# Side-chain changes in a minibinder against ribosomal protein bS20

Target, bacterial small ribosomal subunit protein bS20: MANHFSALKRARQTTKRTARNRANASRLRTQLRAFREALAKGDKAGAERIYRETASALDKAIQKGVLHENTAARYKSRLNVRLNGLK

Starting design, an 86-residue minibinder: SEEEEERERAIREDIEMLREFRRDLEEARRRRRGGDSEAVQVIIVIAKEYMALLAEEVKGSPELRRKFERAARDLEEIIRYFEEAQ

Predicted complex (target, then binder):
Amino acid sequence: MANHFSALKRARQTTKRTARNRANASRLRTQLRAFREALAKGDKAGAERIYRETASALDKAIQKGVLHENTAARYKSRLNVRLNGLK
Amino acid sequence: SEEEEERERAIREDIEMLREFRRDLEEARRRRRGGDSEAVQVIIVIAKEYMALLAEEVKGSPELRRKFERAARDLEEIIRYFEEAQ
């Protein structure tokens, strides 16, 4: 059994990592929601700006090993199709 | 119309993307990743926002809506597994 102090240190590190992961996920959700809302409004200029920011965030997730490259590429492609469908 | 056909084709491809998100989450479960892992959290966020996007787009087509709802139900089941397994 790990000693008491080692277990407490690991518990604190796990809690901090979990909070960071949730904050990162929350920021991504805000970006994707804003993109969806811009598409619904037909705001192509706004959607283009948000798409670039979203694509950058997805690329960082790939680099961290968080998101599979194939999944991210396909997802970005599907968002880009909608962006290009705006007039 | 050509625009209608292209839109419906895109929606069908996006419904298929929900199945890909489900497969990714099932792989994460098989690899024993927790619901608090960054990978799982990112996939869940992407999946939920994509479902919200599609829900609006299928409203005008009962056929596409039924197809979407089946795929979304399956995806939500695996998402719920992770959210309850905390």
């Amino acid at each position: 059994m790990a000693n008491h102090f080692s277990a407490l240190k690991r518990a604190r590190q796990t809690t901090k990592r979990t909070a960071r992961n949730r904050a990162n996920a929350s920021r991504l959700r805000t970006q994707l929601r804003a993109f969806r809302e811009a598409l619904a409004k037909g705001d192509k200029a706004g959607a283009e700006r948000i798409y670039r920011e979203t694509a950058s965030a997805l690329d960082k997730a790939i680099q961290k090993g968080v998101l599979h490259e194939n999944t991210a590429a396909r997802y970005k492609s599907r968002l880009n199709v909608r962006l290009n469908g705006l007039k | 119309s050509e625009e209608e056909e292209e839109r419906e084709r895109a929606i069908r491809e996006d419904i298929e993307m929900l199945r890909e998100f489900r497969r990714d989450l099932e792989e994460a479960r098989r690899r024993r990743r927790g619901g608090d892992s960054e990978a799982v959290q990112v996939i869940i966020v992407i999946a939920k926002e994509y479902m919200a996007l599609l829900a609006e787009e299928v409203k005008g087509s009962p056929e596409l809506r039924r197809k979407f709802e089946r795929a979304a139900r399956d995806l939500e089941e695996i998402i719920r597994y992770f959210e309850e397994a905390q």

The site was mostly helical and rich in arginine. Binder helix 1 lay against target T71, R74, Y75, R78 and R82. Helix 2 crossed a nonpolar stretch that included target L28, L32, V66 and L67, and formed salt bridges with target R33, R36, K64 and R82. The loop between the helices reached target T18 and N21.

All structures and outcomes described here were predicted, not measured. Each variant was made from the best design so far, called the working design, and compared with it.

## 1. A10M

Benchmarked against the starting design, the A10M variant ranked higher for predicted binding. In helix 1, A10 had offered only a backbone hydrogen bond to target R78. Methionine kept that bond and also reached target V81, so the longer side chain probably helped by covering nonpolar surface. A10M was carried forward.

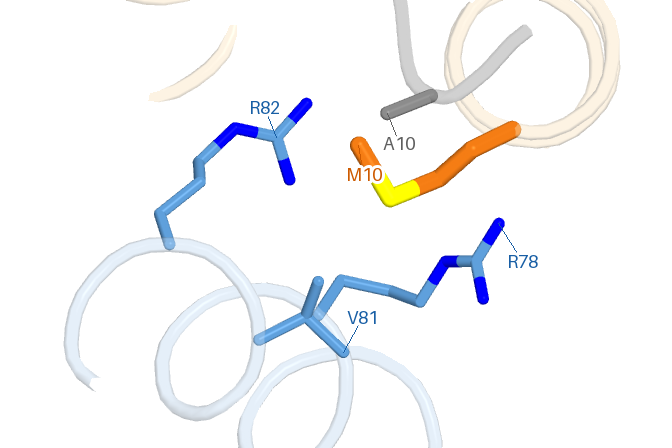
A10M with target R78, V81 and R82, showing the old side chain in gray, the new one in orange and target residues in blue. Only one of the repeated predictions is pictured each time, with dashes for its possible hydrogen bonds; the text follows the consensus of the predictions, so the two can differ.

## 2. D36Y and I46M

Judged against the working design, D36Y with I46M conferred essentially no change in predicted binding. In the loop, D36 had rested against target T18, whereas tyrosine found no lasting partner. In helix 2, M46 kept isoleucine's contacts with target L67 and Y75, reached target L58 and added a backbone hydrogen bond to Y75. The effects may have cancelled, or both may have been small. Neither change was kept.

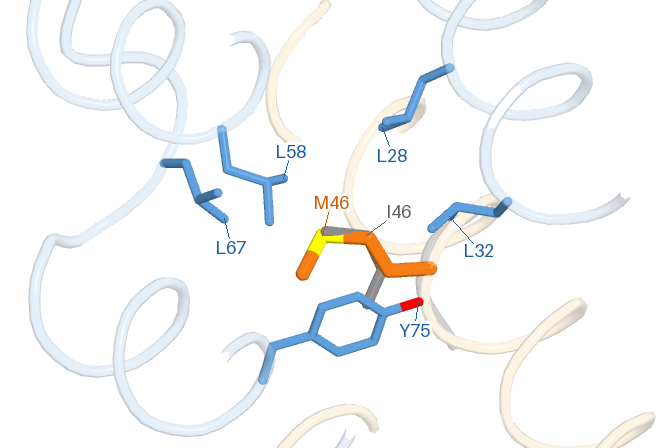
I46M with target L28, L32, L58, L67 and Y75.

## 3. L53E

The binder was changed by L53E, and a large predicted impairment followed. In helix 2, L53 had lain against target R36 and R82. Glutamate formed a salt bridge with R82 but left R36, as did the neighboring binder residue A52. Arginine has a hydrocarbon stem as well as a charged tip, and leucine's fit against those stems may have been worth more than another charge pair. L53 was retained.

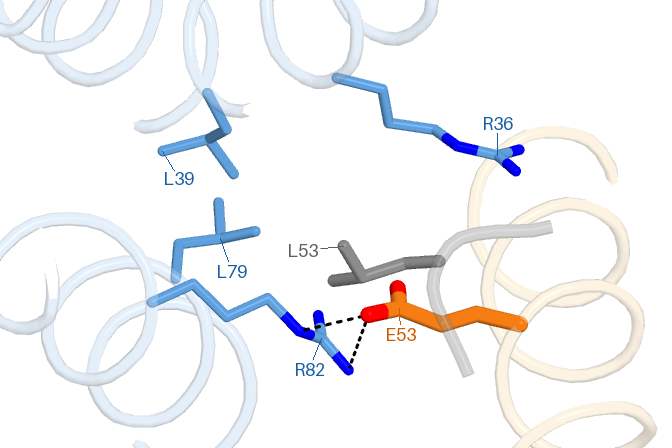
L53E with target R36, L39, L79 and R82.

## 4. E38R

The E38R variant showed greatly reduced predicted binding. Near the start of helix 2, E38 had touched target N21 and V66 and formed a salt bridge with target K64. Arginine lay against K64 and V66, without the bridge or the N21 contact. Placing a positive charge beside a lysine was a likely cause of the decline, and the change was discarded.

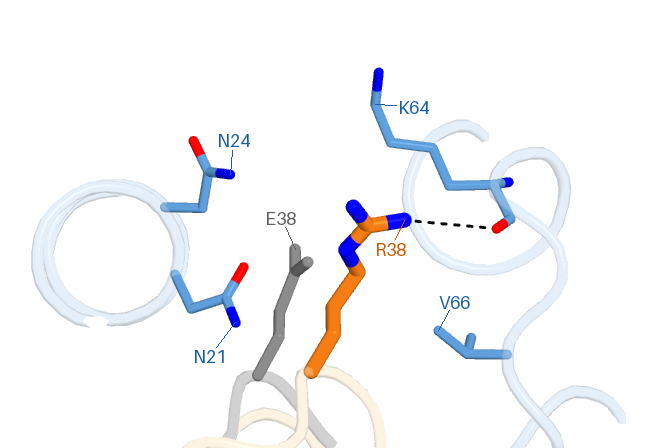
E38R with target N21, N24, K64 and V66.

## 5. V42L

Compared with the working design, the V42L variant ranked higher for predicted binding. Valine at this helix 2 position had touched target V66, while leucine met target A25 instead. Binder I46 also shifted from target L67 to L28. Because contacts were exchanged, the gain may have reflected a better fit along the nonpolar stretch. V42L joined A10M in the working design.

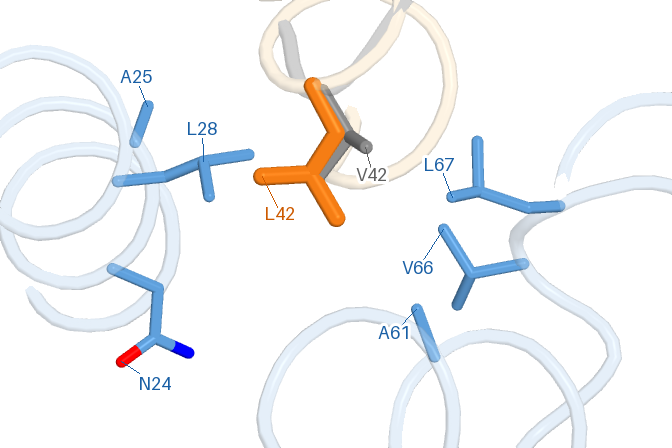
V42L with target N24, A25, L28, A61, V66 and L67.

## 6. L53M

Judged against the working design, L53M conferred sharply diminished binding in the prediction. Methionine touched target R36 and R82, just as leucine had. Nearby, binder Y50 gained contact with target R78, and binder E57 no longer pressed against R82. These small shifts did not explain so large a loss, although leucine's branched shape may have fitted better than a flexible chain. The change was dropped.

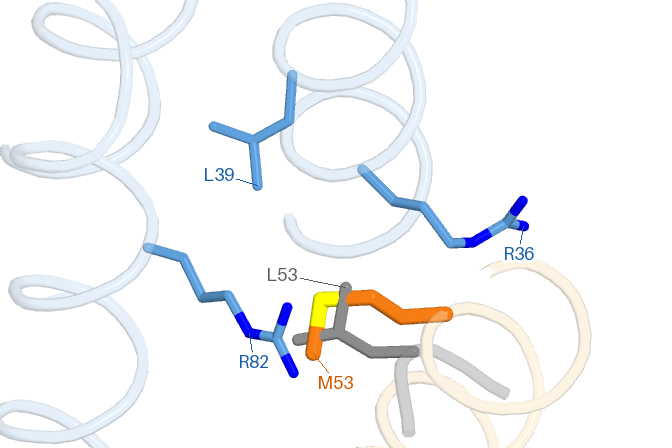
L53M with target R36, L39 and R82.

## 7. D36S and Q41H

The binder was changed by D36S and Q41H, and predicted binding was impaired. D36 had made a hydrogen bond to target T18 and a backbone hydrogen bond to target N21, but serine only grazed those residues. In helix 2, histidine stayed against target R22 and traded N21 for target A25, but lacked glutamine's hydrogen bond to the R22 backbone. Weaker polar anchoring was a plausible cause, though neither change could be singled out. Both were discarded.

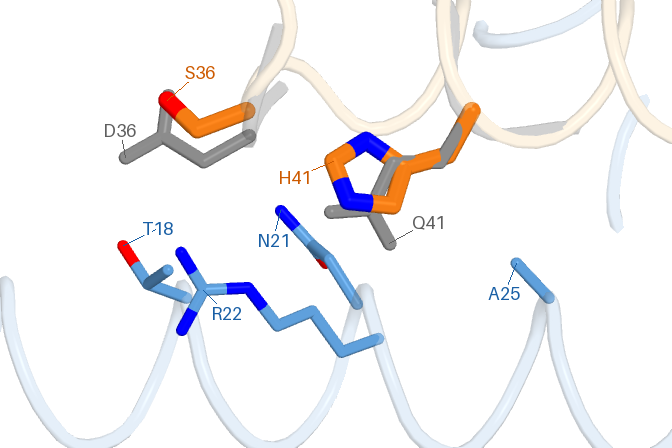
Q41H and D36S with target T18, N21, R22 and A25.

## 8. I46M

The I46M variant showed about the same predicted binding as the working design. Methionine kept isoleucine's contacts with target L28 and Y75 and extended to target L58 and L67. Elsewhere, binder E27 gained a hydrogen bond to target H68, while some packing against target T18, R36 and R78 was lost. Wider nonpolar contact brought no net advantage, and I46 remained in place.

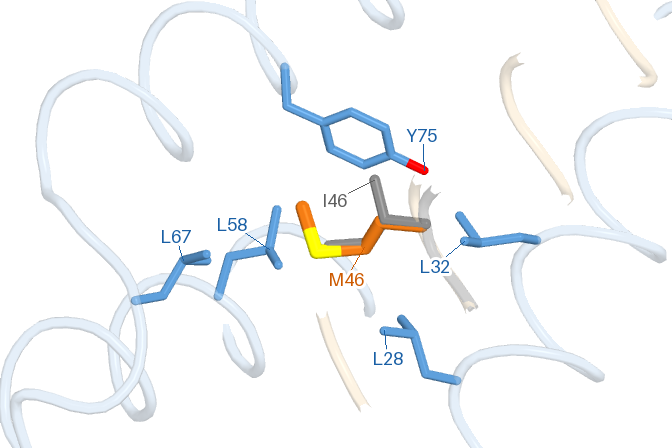
I46M with target L28, L32, L58, L67 and Y75.

## 9. E57Q

Benchmarked against the working design, the E57Q variant ranked far lower for predicted binding. Toward the end of helix 2, E57 had leaned on target R82 and formed a salt bridge with it. Glutamine made only a hydrogen bond to that arginine. Since the two side chains are nearly the same size, the result pointed to the negative charge as the important feature. E57 was retained.

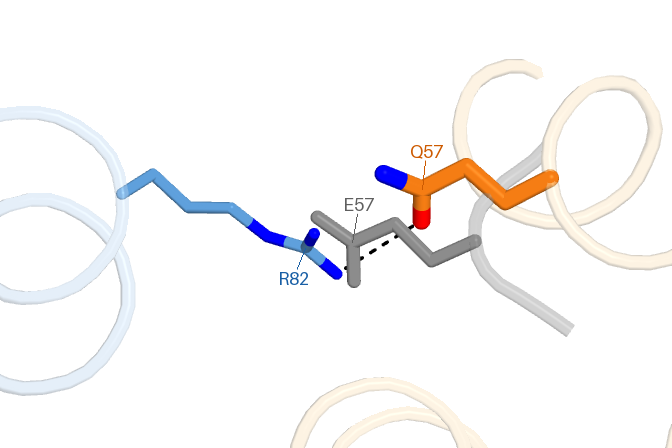
E57Q with target R82.

## 10. M17D and I46M

Relative to the working design, M17D with I46M conferred improved predicted binding. In helix 1, M17 had lain against target R74 and Y75. Aspartate gave up Y75 but formed a salt bridge with R74, which also paired with binder D14. Binder E13 and E20 lost their bridges to target R78 and R74, respectively. M46 exchanged target L28 for L58 and L67, and stayed against Y75 with an added backbone hydrogen bond.

I46M alone had been neutral in the same working design, so the gain probably depended on the new acid beside R74, either by itself or together with M46. Both changes were carried forward.

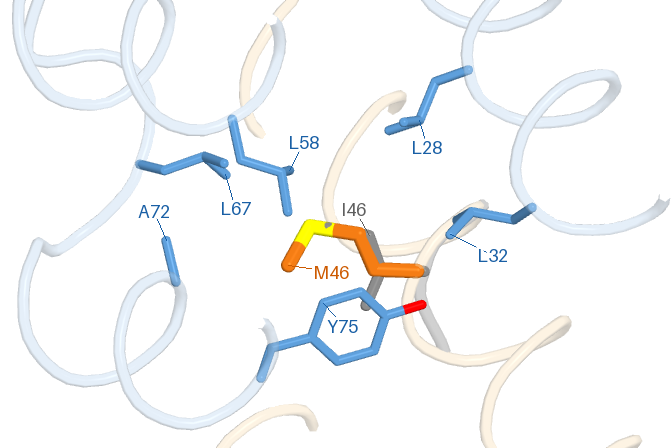
I46M with target L28, L32, L58, L67, A72 and Y75.

## 11. A39E

The binder was changed by A39E, and the predicted result was weaker binding. Early in helix 2, both alanine and glutamate touched target V66. Contacts also shifted along helix 1, where D17 gained a salt bridge to target R78, D14 lost its bridge to target R74, and F21 left target T71. A larger, charged side chain may have been poorly suited to the nonpolar V66 surface. A39 was retained.

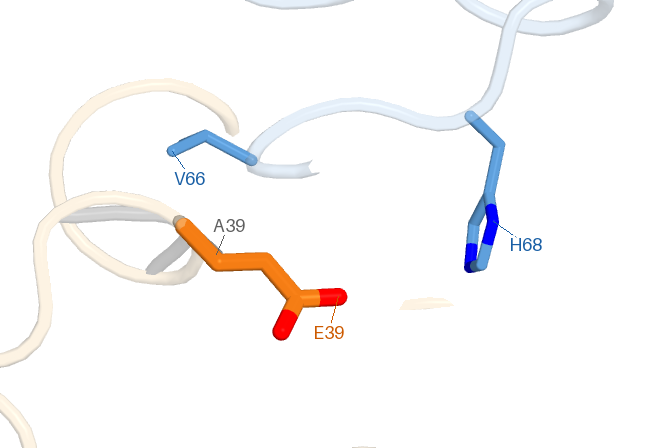
A39E with target V66 and H68.

## 12. L53M

The L53M variant, now made in a design carrying D17 and M46, showed reduced predicted binding. Methionine preserved leucine's contacts with target R36 and R82 and added target L79, while binder E27 lost its hydrogen bond to target H68. The penalty was milder than in variant 6, but it again suggested that shape mattered more than reach here. Leucine stayed.

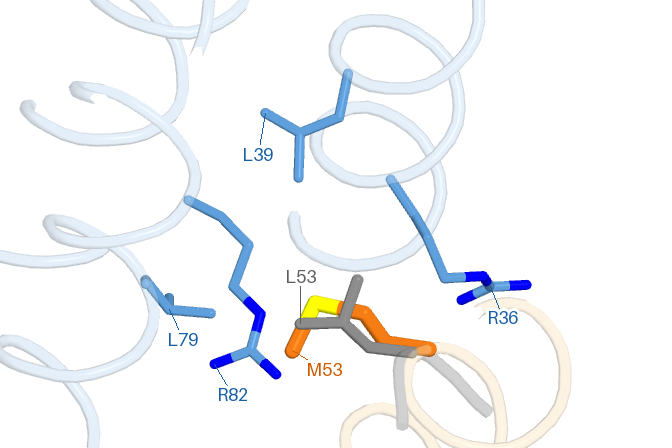
L53M with target R36, L39, L79 and R82.

## 13. D14V

Set against the working design, the D14V variant ranked far lower for predicted binding. From helix 1, D14 had formed salt bridges with target R74, R78 and R82. With valine, the binder could not be placed reliably on the target, so its new contacts were unknown. Removing the acid from this arginine cluster probably took away a central anchor. The change was discarded.

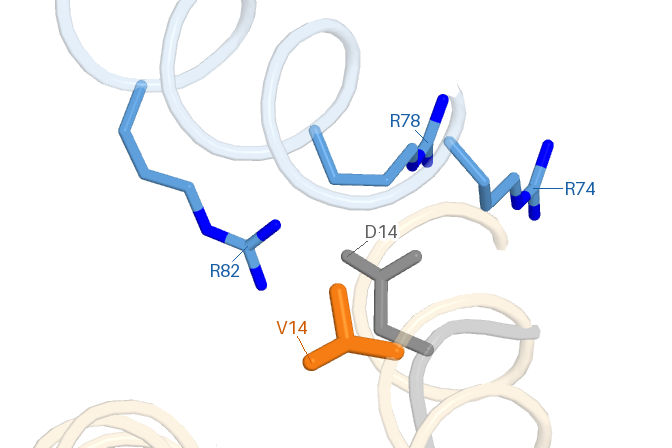
D14V, laid onto the earlier design's pose, with target R74, R78 and R82.

## 14. L53Y

Judged against the working design, L53Y conferred much weaker predicted binding. Whereas leucine had sat against target R36 and R82, tyrosine only brushed them and target R78. Binder D14 also lost its salt bridges to target R74 and R82. The bulky ring may have fitted poorly and disturbed the adjacent charge network. As with glutamate and methionine, the replacement was not kept.

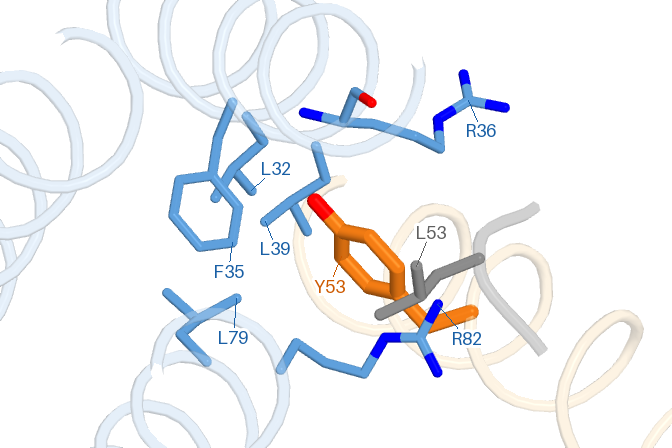
L53Y with target L32, F35, R36, L39, L79 and R82.

## 15. E38L

The binder was changed by E38L, with no appreciable net effect on predicted binding. Leucine kept the contacts with target N21 and V66 but gave up the salt bridge to target K64. Nearby, binder L42 gained target L28, and binder Q41 lost its hold on target R22. The K64 bridge therefore appeared replaceable, suggesting that arginine's charge or bulk had caused the loss in variant 4. The working design kept E38.

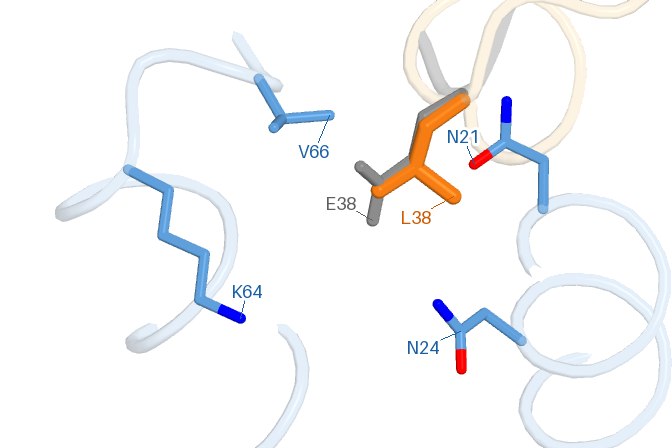
E38L with target N21, N24, K64 and V66.

## 16. F21V

The F21V variant showed essentially unchanged predicted binding. In helix 1, F21 had covered target T71 and Y75, whereas valine hardly reached T71. Binder L42 and I43 took up contact with target L67 as M46 withdrew from it and from target L58. Binder E13 regained its bridge to target R78, while D14 lost its bridge to target R74. These rearrangements may have compensated for the missing ring. F21 was retained.

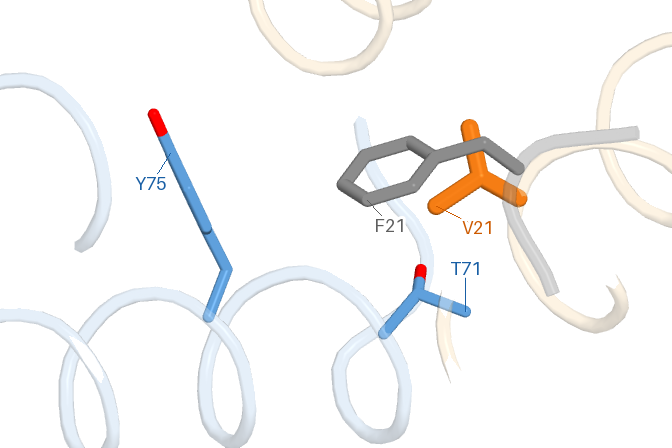
F21V with target T71 and Y75.

## The final design

The best design was variant 10, which carried A10M, M17D, V42L and I46M. It ranked far above the starting design for predicted binding, and its interface was modelled with confidence.

Final sequence: SEEEEERERMIREDIEDLREFRRDLEEARRRRRGGDSEAVQLIIVMAKEYMALLAEEVKGSPELRRKFERAARDLEEIIRYFEEAQ

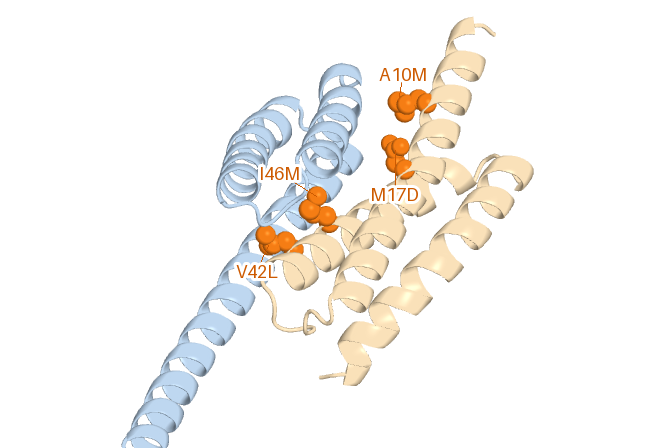
The whole final complex, with the target in pale blue, the binder in pale orange and side chains that differ from the start as orange spheres.

## What this target wants from a binder

The predictions favored acidic side chains facing target R74, R78 and R82, namely aspartate at binder positions 14 and 17 and glutamate at 57. They also favored methionine at position 10 to reach target V81, leucine at 42 against target A25, and leucine at 53 against target R36 and R82. Isoleucine and methionine both suited position 46, while valine at 21 and leucine at 38 were tolerated.

The changes to avoid, by these predictions, were removing the charge at binder position 14 or 57, placing arginine at 38 beside target K64, putting glutamate in place of the small A39, and giving up the hydrogen bonds of D36 and Q41 together. Every replacement tried for L53 was also disfavored, including an acid, so even on this arginine-rich surface the predictions favored a well-fitted nonpolar side chain at that position.